Nanobody designs against the HMA domain of a Methyloversatilis protein

A histidine on a β-strand is the only aromatic residue in this site, which spans strand and helix surfaces of the target, an HMA domain-containing protein from Methyloversatilis. The binder is a nanobody. Every structure and every effect on binding described here is inferred by computation, and none has been observed.

Target sequence: MNGPLPADVSGGTAETVVHSRIRIVGLNCPKCVVGLQATLEALPGVRQVAIHVEHGDVDVEHLQACDRERLFDAIEQAGYDAV

Starting nanobody: QVQLVESGGGSVQAGGSLRLSCAASGYTFSDLNIGWFRQAPGKEREGVAALFPKLDLTYYADSVKGRFTVSLDNAKNTVYLQMNSLKPEDTALYYCAAYLNRYIYNPRSSAFDYWGQGTQVTVSA

Computed backbone of the complex, before any changes:
Amino acid sequence: MNGPLPADVSGGTAETVVHSRIRIVGLNCPKCVVGLQATLEALPGVRQVAIHVEHGDVDVEHLQACDRERLFDAIEQAGYDAV
Amino acid sequence: QVQLVESGGGSVQAGGSLRLSCAASGYTFSDLNIGWFRQAPGKEREGVAALFPKLDLTYYADSVKGRFTVSLDNAKNTVYLQMNSLKPEDTALYYCAAYLNRYIYNPRSSAFDYWGQGTQVTVSA
């Protein structure tokens, strides 16, 4: 049995809530986290943002429709490198 | 466990001032992230101000910037919310809240693990 479940196929794309952890290079300014957090929250499909300042990690709860590429683009537009 | 107790609520005329206090037991506030939230009847709870001592950051909602000030008195282990130029729309139940991950910046209510019972602020026209 390798057939897909219809609900998994139909429901697992744009509306699925996912959690991503993204490493940020160049996050050296504590005040900069306020702007970065607000920028990411403004993206459609982003539900929650937490910034782990000590390691430069950003945890994002988001809809799958707001994919990792959109998160990376927003981080880079804010002036940081995402890895 | 962190226990939080708010005080200082009450009734005041528009244009007046109040200072809310939040006392903690179990932890020193300098080791916590602390937030003030409010909820008016029929509305969702919203963030008002927050203090991130280890990050040396504060947060203020746009609706209160320039009127409200959050501060920490380490000697008394007490956080204050000074509310000036109060408006009727500031009427709400005000909560003190905290979370332990002191190097994580997230000013939203979902980040906060510990909550006080709330203190009522009523601003009459």
């Amino acid at each position: 049995m390798n057939g897909p479940l219809p609900a998994d196929v139909s429901g697992g794309t744009a509306e699925t809530v996912v959690h991503s952890r993204i490493r940020i290079v160049g996050l050296n300014c504590p005040k900069c986290v306020v702007g970065l957090q607000a920028t990411l929250e403004a993206l459609p499909g982003v539900r929650q943002v937490a910034i782990h300042v000590e390691h430069g990690d950003v945890d994002v709860e988001h809809l799958q429709a707001c994919d990792r590429e959109r998160l990376f683009d927003a981080i880079e537009q804010a002036g940081y490198d995402a890895v | 466990q962190v226990q939080l107790v708010e005080s200082g609520g009450g009734s005041v005329q528009a244009g007046g001032s109040l200072r809310l206090s939040c006392a903690a037991s179990g932890y020193t506030f300098s080791d916590l992230n602390i937030g003030w939230f409010r909820q008016a009847p029929g509305k969702e709870r919203e963030g008002v101000a927050a203090l991130f001592p280890k990050l040396d950051l504060t947060y203020y909602a746009d609706s209160v910037k320039g009127r409200f000030t959050v501060s920490l008195d380490n000697a008394k282990n007490t956080v204050y919310l000074q509310m000036n130029s109060l408006k009727p729309e500031d009427t709400a139940l005000y909560y003190c809240a905290a979370y332990l991950n002191r190097y994580i910046y997230n000013p939203r209510s979902s980040a906060f693990d510990y909550w006080g019972q709330g203190t009522q602020v009523t601003v009459s026209a």

Both chains are numbered sequentially, without an antibody numbering scheme. The nanobody's CDR3 loop runs along the target strand that carries that histidine, H52, making backbone hydrogen bonds from Y105 to target I51 and from Y103 to target V53. Its CDR2 loop meets the helix bearing target P30, K31 and V34. Edits are always to the nanobody, and the residues it touches are the target's. Each design is built on and compared with the reference, the best design so far, initially the starting nanobody.

Design 1. F52 in CDR2 has no lasting contact with the target, while I104 in CDR3 rests on target A50 and H52. What does F52→Y/I104→F do?

Result: The design is less likely to bind, by the model, and has no reliable placement on the target. A rigid phenyl ring may fit poorly against the strand, although the new hydroxyl in CDR2 could also be responsible.

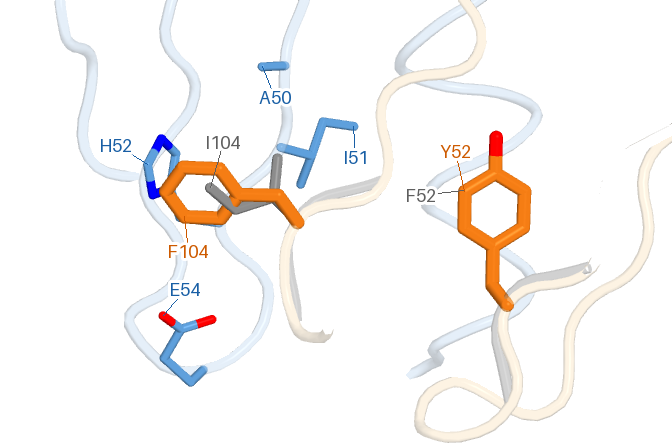
F52→Y/I104→F with target A50, I51, H52 and E54; in the close-ups, old side chains are gray, new ones orange and target residues blue. Throughout, dashed lines are the polar contacts of just the one model drawn; the text goes by what most predictions agree on, which may be fewer bonds.

Design 2. I104 lies over A50 and H52, and S110 in CDR3 hydrogen-bonds to Q48. How does I104→L/S110→L fare?

Result: Predicted binding becomes less likely, and the pose is uncertain. Leucine lacks the β-branch that suits isoleucine to an extended backbone, and it cannot replace serine's hydrogen bond. Either loss could matter.

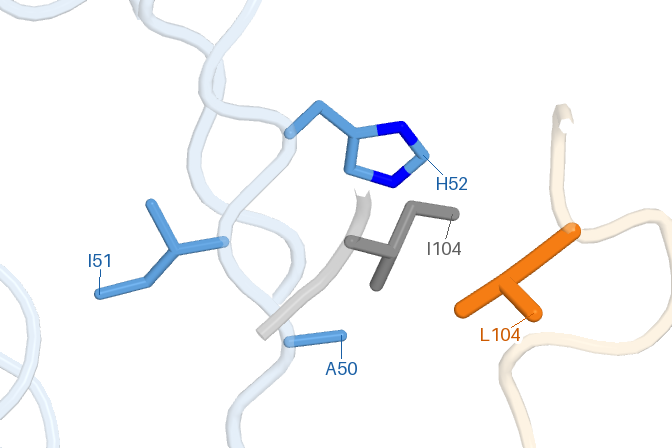
I104→L beside target A50, I51 and H52.

Design 3. R108 in CDR3 forms a salt bridge with E41 on the target helix, and I104 covers A50 and H52. What follows from I104→T/R108→L?

Result: The model rates binding less likely and settles on no clear arrangement. Threonine keeps the branch but brings a hydroxyl to a hydrophobic contact, while leucine offers the glutamate no polar partner. The two effects cannot be separated.

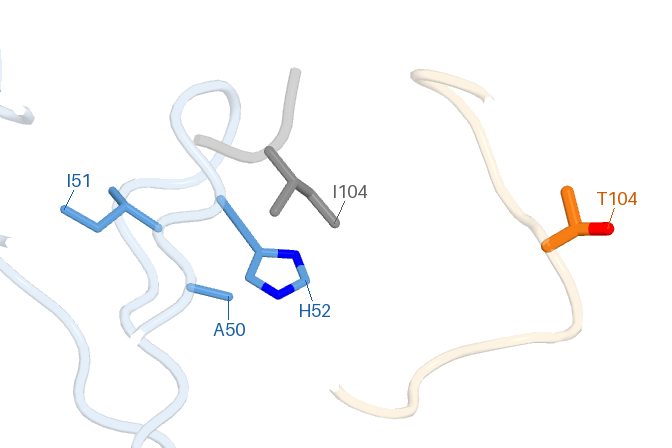
I104→T with target A50, I51 and H52.

Design 4. In CDR2, L55 touches V53, and L57 lies against P30, K31 and V34. What happens with L55→W/L57→F?

Result: This pair is less likely to bind, by the model, which cannot place it with confidence. Two aromatic side chains may be more than the space beside the helix can take.

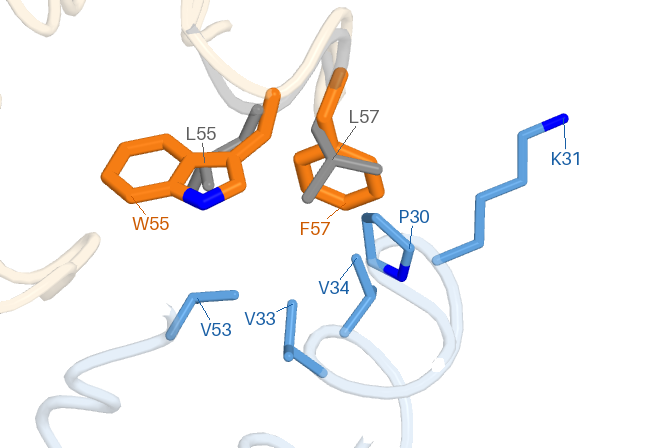
L55→W/L57→F with target P30, K31, V33, V34 and V53.

Design 5. I104 sits on A50 and H52. Its neighbour Y105 lies against V33, V34 and Q37 and bonds to the I51 backbone. What is the effect of I104→V/Y105→F?

Result: By the model, binding is more likely, and this design becomes the reference. V104 keeps the H52 contact but leaves A50. F105 retains the tyrosine's contacts and backbone bond and adds packing against I51. A ring without a hydroxyl plausibly suits this largely hydrophobic patch, and valine preserves the β-branch, but neither edit can claim the gain alone.

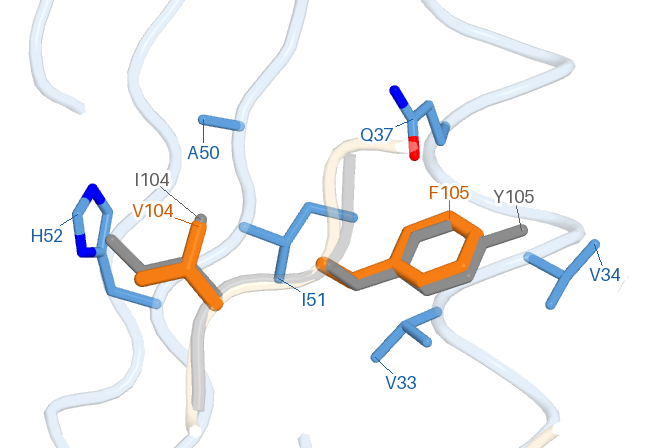
I104→V/Y105→F with target V33, V34, Q37, A50, I51 and H52.

Design 6. In the new reference, L57 touches only K31, and R108 still pairs with E41. What does L57→V/R108→Y do?

Result: The design is far less likely to bind, by the model, and its position is unresolved. Losing the salt bridge is one possible cause, and shortening the CDR2 side chain is another.

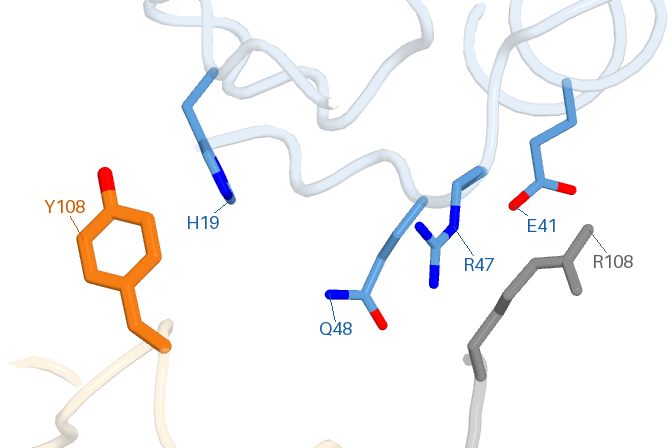
R108→Y with target H19, E41, R47 and Q48.

Design 7. V104 contacts H52, and S110 hydrogen-bonds to Q48. How does V104→M/S110→I compare?

Result: The predicted likelihood of binding drops sharply, leaving no dependable pose. Methionine puts a long, flexible chain where a compact one sat, and isoleucine removes the hydroxyl that meets Q48. Both are plausible costs.

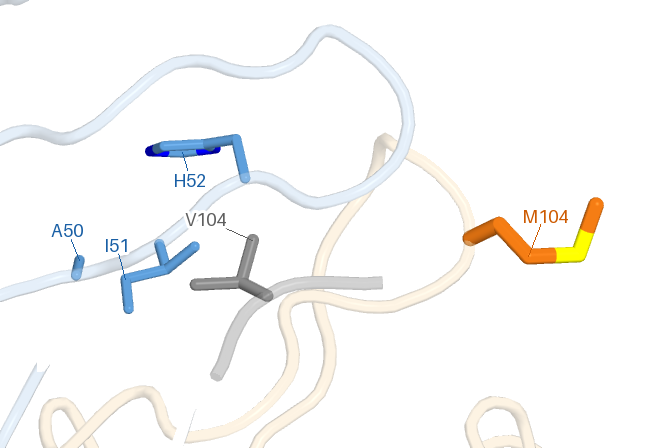
V104→M beside target A50, I51 and H52.

Design 8. Y59 in CDR2 only grazes V34. Y103 rests its side chain on E54 and bonds to V53 through its backbone. What comes of Y59→Q/Y103→R?

Result: Binding is much less likely, by the model, and no trustworthy complex emerges. Arginine could in principle pair with E54, but that possibility does not make up for replacing the two tyrosines, whose rings may support the shapes of their loops.

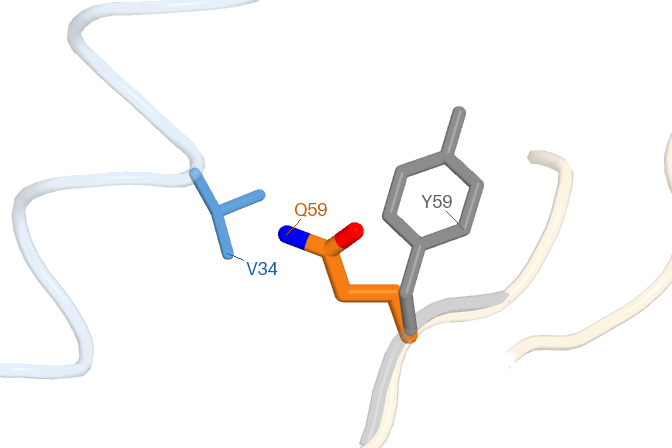
Y59→Q with target V34.

Design 9. L57 touches K31, and N106 in CDR3 lies against A50. What does L57→N/N106→F bring?

Result: The model finds this design far less likely to bind and gives it no firm position. Phenylalanine may crowd the strand at A50, and asparagine gives up nonpolar surface beside the helix.

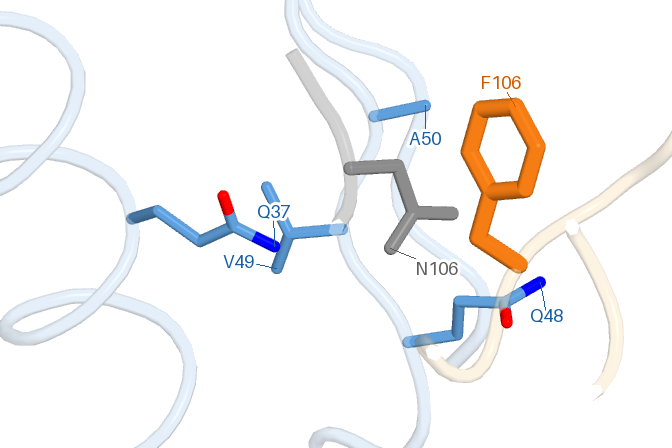
N106→F with target Q37, Q48, V49 and A50.

Design 10. R108 makes its salt bridge with E41. What happens with R108→Y alone?

Result: It is far less likely to bind, by the model, with no convincing pose. This edit is therefore enough to account for the loss in design 6. In this loop, tyrosine apparently cannot establish contacts that repay the lost charge pair.

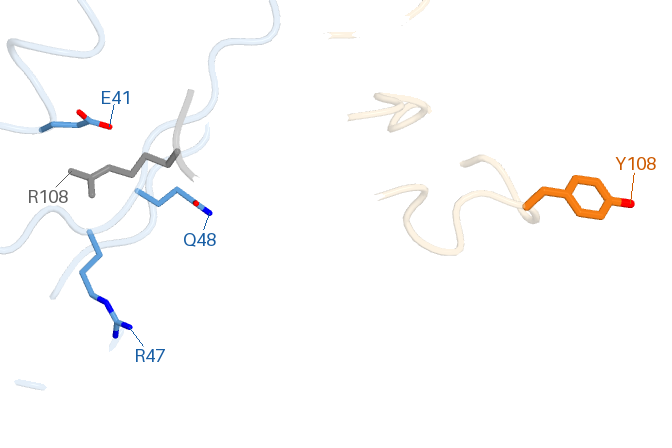
R108→Y with target E41, R47 and Q48.

Design 11. L57 meets K31, while Y103 leans on E54 and bonds to the V53 backbone. How does L57→W/Y103→H fare?

Result: Binding looks much less likely to the model, and the placement is unclear. Tryptophan may be too large beside the helix, as phenylalanine may have been in design 4. Histidine also offers a smaller, more polar ring to E54.

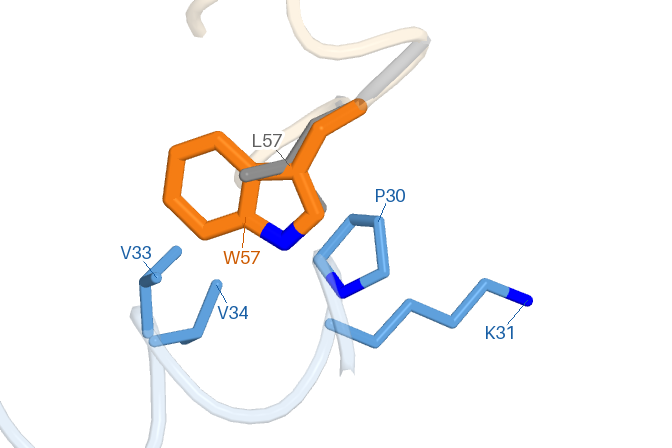
L57→W with target P30, K31, V33 and V34.

Design 12. N106 rests on A50, in the stretch of CDR3 that follows the target strand. What is the effect of N106→G?

Result: This single edit makes predicted binding far less likely, and the model no longer locates the nanobody reliably. Glycine removes the side chain and frees the backbone, so asparagine probably contributes a close fit, a defined loop shape, or both.

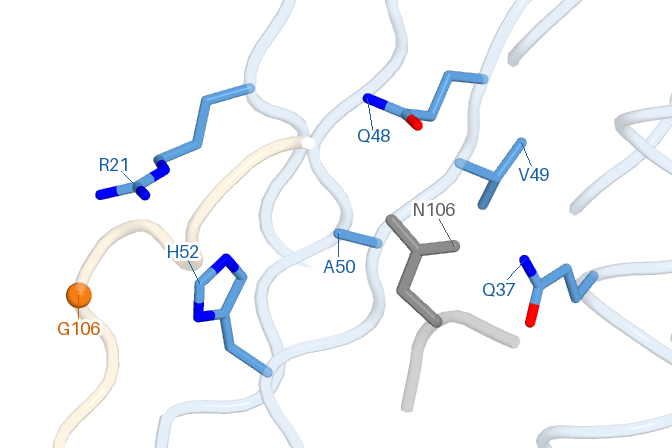
N106→G with target R21, Q37, Q48, V49, A50 and H52.

Design 13. L55 contacts V53, whereas N101 in CDR3 makes no persistent target contact. What does L55→Y/N101→L do?

Result: By the model, the design is much less likely to bind, and its pose is in doubt. An aromatic at 55 again accompanies a loss, possibly through crowding, but replacing N101 could disturb CDR3 from within.

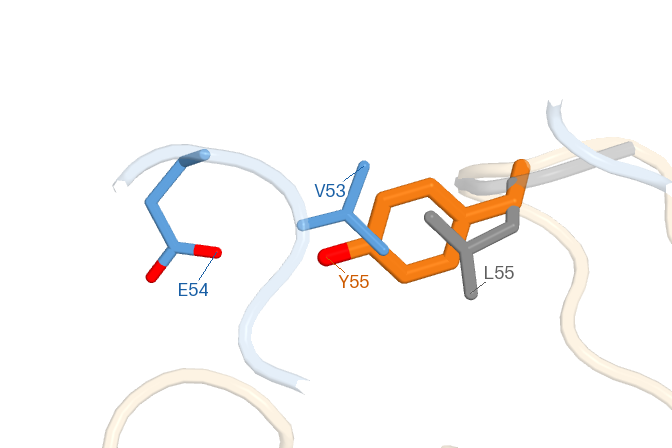
L55→Y beside target V53 and E54.

Design 14. Y103 touches E54, and F105 fills the patch formed by V33, V34, Q37 and I51. Both make backbone bonds to the target. What follows from Y103→G/F105→Y?

Result: The model judges binding less likely and is unsure of the arrangement. Tyrosine at 105 was accommodated in the starting design, which casts more suspicion on glycine loosening the backbone that pairs with V53. The restored hydroxyl may contribute too.

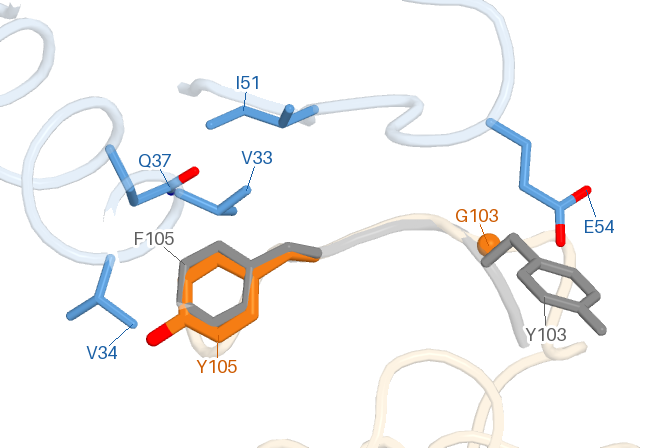
Y103→G/F105→Y with target V33, V34, Q37, I51 and E54.

Design 15. L55 lies against V53, and P107 in CDR3 against Q37. How does L55→F/P107→L compare?

Result: Its modelled chance of binding is far lower, with no secure pose. Every aromatic tried at 55 has come with a loss, though always alongside another edit. Here, removing proline also releases a constraint on the CDR3 backbone.

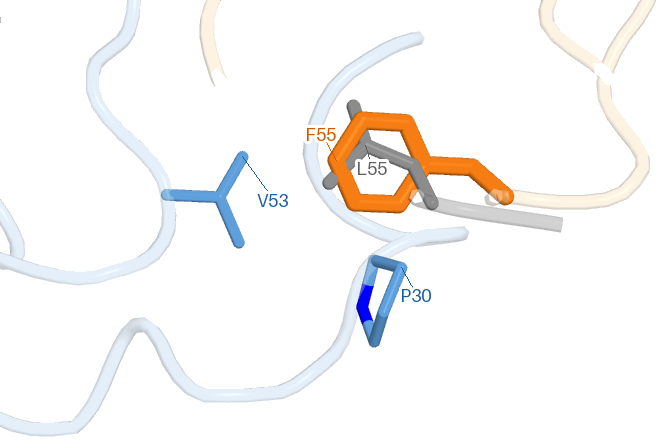
L55→F with target P30 and V53.

Design 16. R102 in CDR3 has no stable contact with the target, and R108 pairs with E41. What happens with R102→P/R108→Y?

Result: The design is far more likely to bind, by the model, and becomes the reference. Y108 hydrogen-bonds to Q37 and to the V49 backbone, and lies against E41, Q48 and V49, linking helix and strand. P102 itself stays clear of the target, yet it is the only difference from design 10, where the same tyrosine fared badly. Proline may hold CDR3 in a shape that lets the ring settle, or removing the arginine may help. The contacts do not say which, and R102→P is untested without Y108.

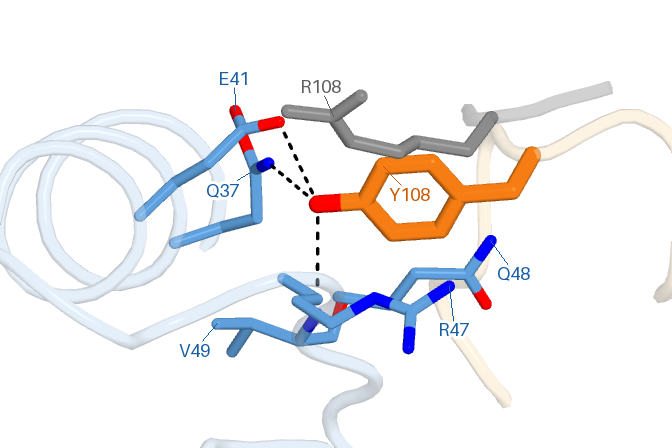
R108→Y with target Q37, E41, R47, Q48 and V49.

Design 17. In this reference, L57 touches P30, K31 and V34. What does L57→V do alone?

Result: Binding is more likely, by the model, and the edit is carried into the reference. V57 contacts K31 and V33. Nearby, L55 reaches P30 and D56 forms a salt bridge with K31, while F105 regains a contact with I51 that had lapsed. The shorter side chain seems to let CDR2 sit more snugly against the helix. Its earlier appearance, in design 6, was confounded by Y108 without P102.

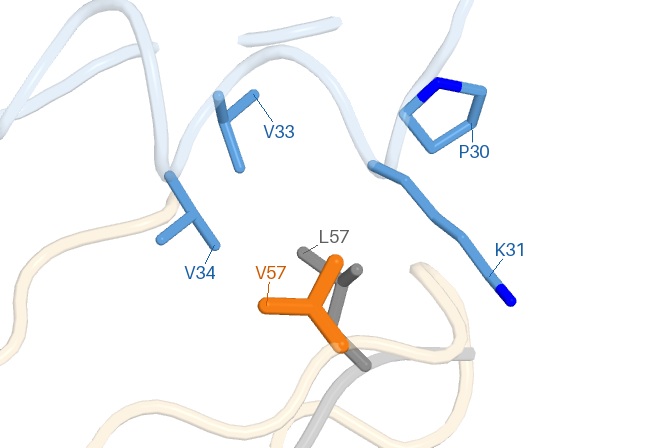
L57→V with target P30, K31, V33 and V34.

Design 18. Neither K54 in CDR2 nor N101 in CDR3 keeps a regular contact with the target. What comes of K54→S/N101→E?

Result: The model makes binding far less likely and yields no credible pose. Direct contacts do not explain this. Both edits make the nanobody more negative, which could be unfavorable near target E54. Alternatively, N101 may support the loop, since replacing it in design 13 also accompanies a large loss.

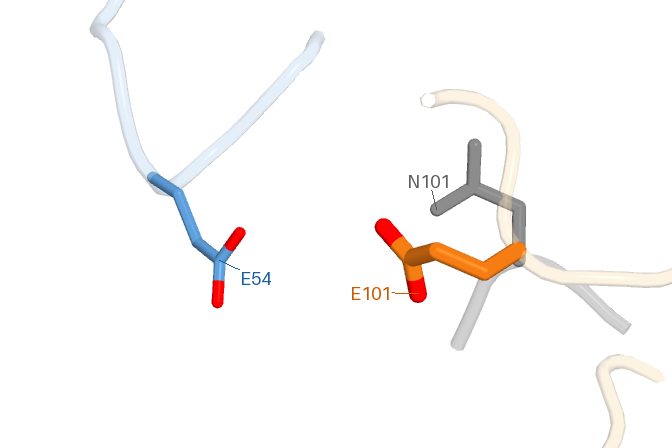
N101→E with target E54.

Design 19. L32 in CDR1 has no sustained contact with the target. What is the effect of L32→A?

Result: The design is about as likely to bind as the reference, by the model, and the edit is not kept. A32 also stays off the target. F105 loses its packing against I51, which suggests that this contact is marginal.

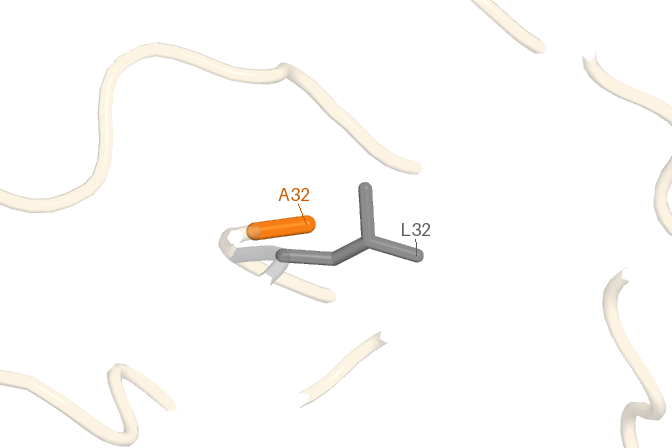
L32→A, with no target residue close enough to be drawn.

The best overall is design 17, which carries L57→V/R102→P/I104→V/Y105→F/R108→Y. It is far more likely to bind than the starting nanobody, by the model, and its interface is predicted with confidence.

Final nanobody: QVQLVESGGGSVQAGGSLRLSCAASGYTFSDLNIGWFRQAPGKEREGVAALFPKLDVTYYADSVKGRFTVSLDNAKNTVYLQMNSLKPEDTALYYCAAYLNPYVFNPYSSAFDYWGQGTQVTVSA

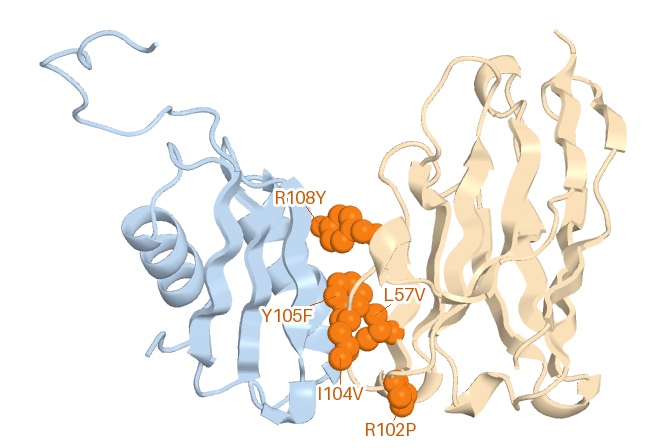
The whole final complex, with the target pale blue, the nanobody pale orange and the side chains that differ from the start as orange spheres.

The predictions favor a CDR3 that pairs with the target backbone at I51 and V53. Along it, they favor tyrosine at 103 against target E54, a compact β-branched hydrophobic residue at 104 over H52, phenylalanine at 105 against V33, V34, Q37 and I51, and asparagine at 106 beside A50. Tyrosine at 108 ties the helix to the strand, packing on E41, Q48 and V49 and hydrogen-bonding to Q37, E41 and the V49 backbone. It is favored only with proline at 102; with arginine there, the original R108 does much better.

In CDR2, the predictions favor modest aliphatic side chains, leucine at 55 against target P30 and V53 and valine at 57 against K31 and V33, with D56 between them balancing the charge of K31. They argue against glycine at 106 and, less firmly because those edits come in pairs, against aromatics at 55 and 57, bulky or unbranched replacements at 104, and giving up Y103 or N101. Positions that never touch the target deserve care too, since they may shape the loops that do.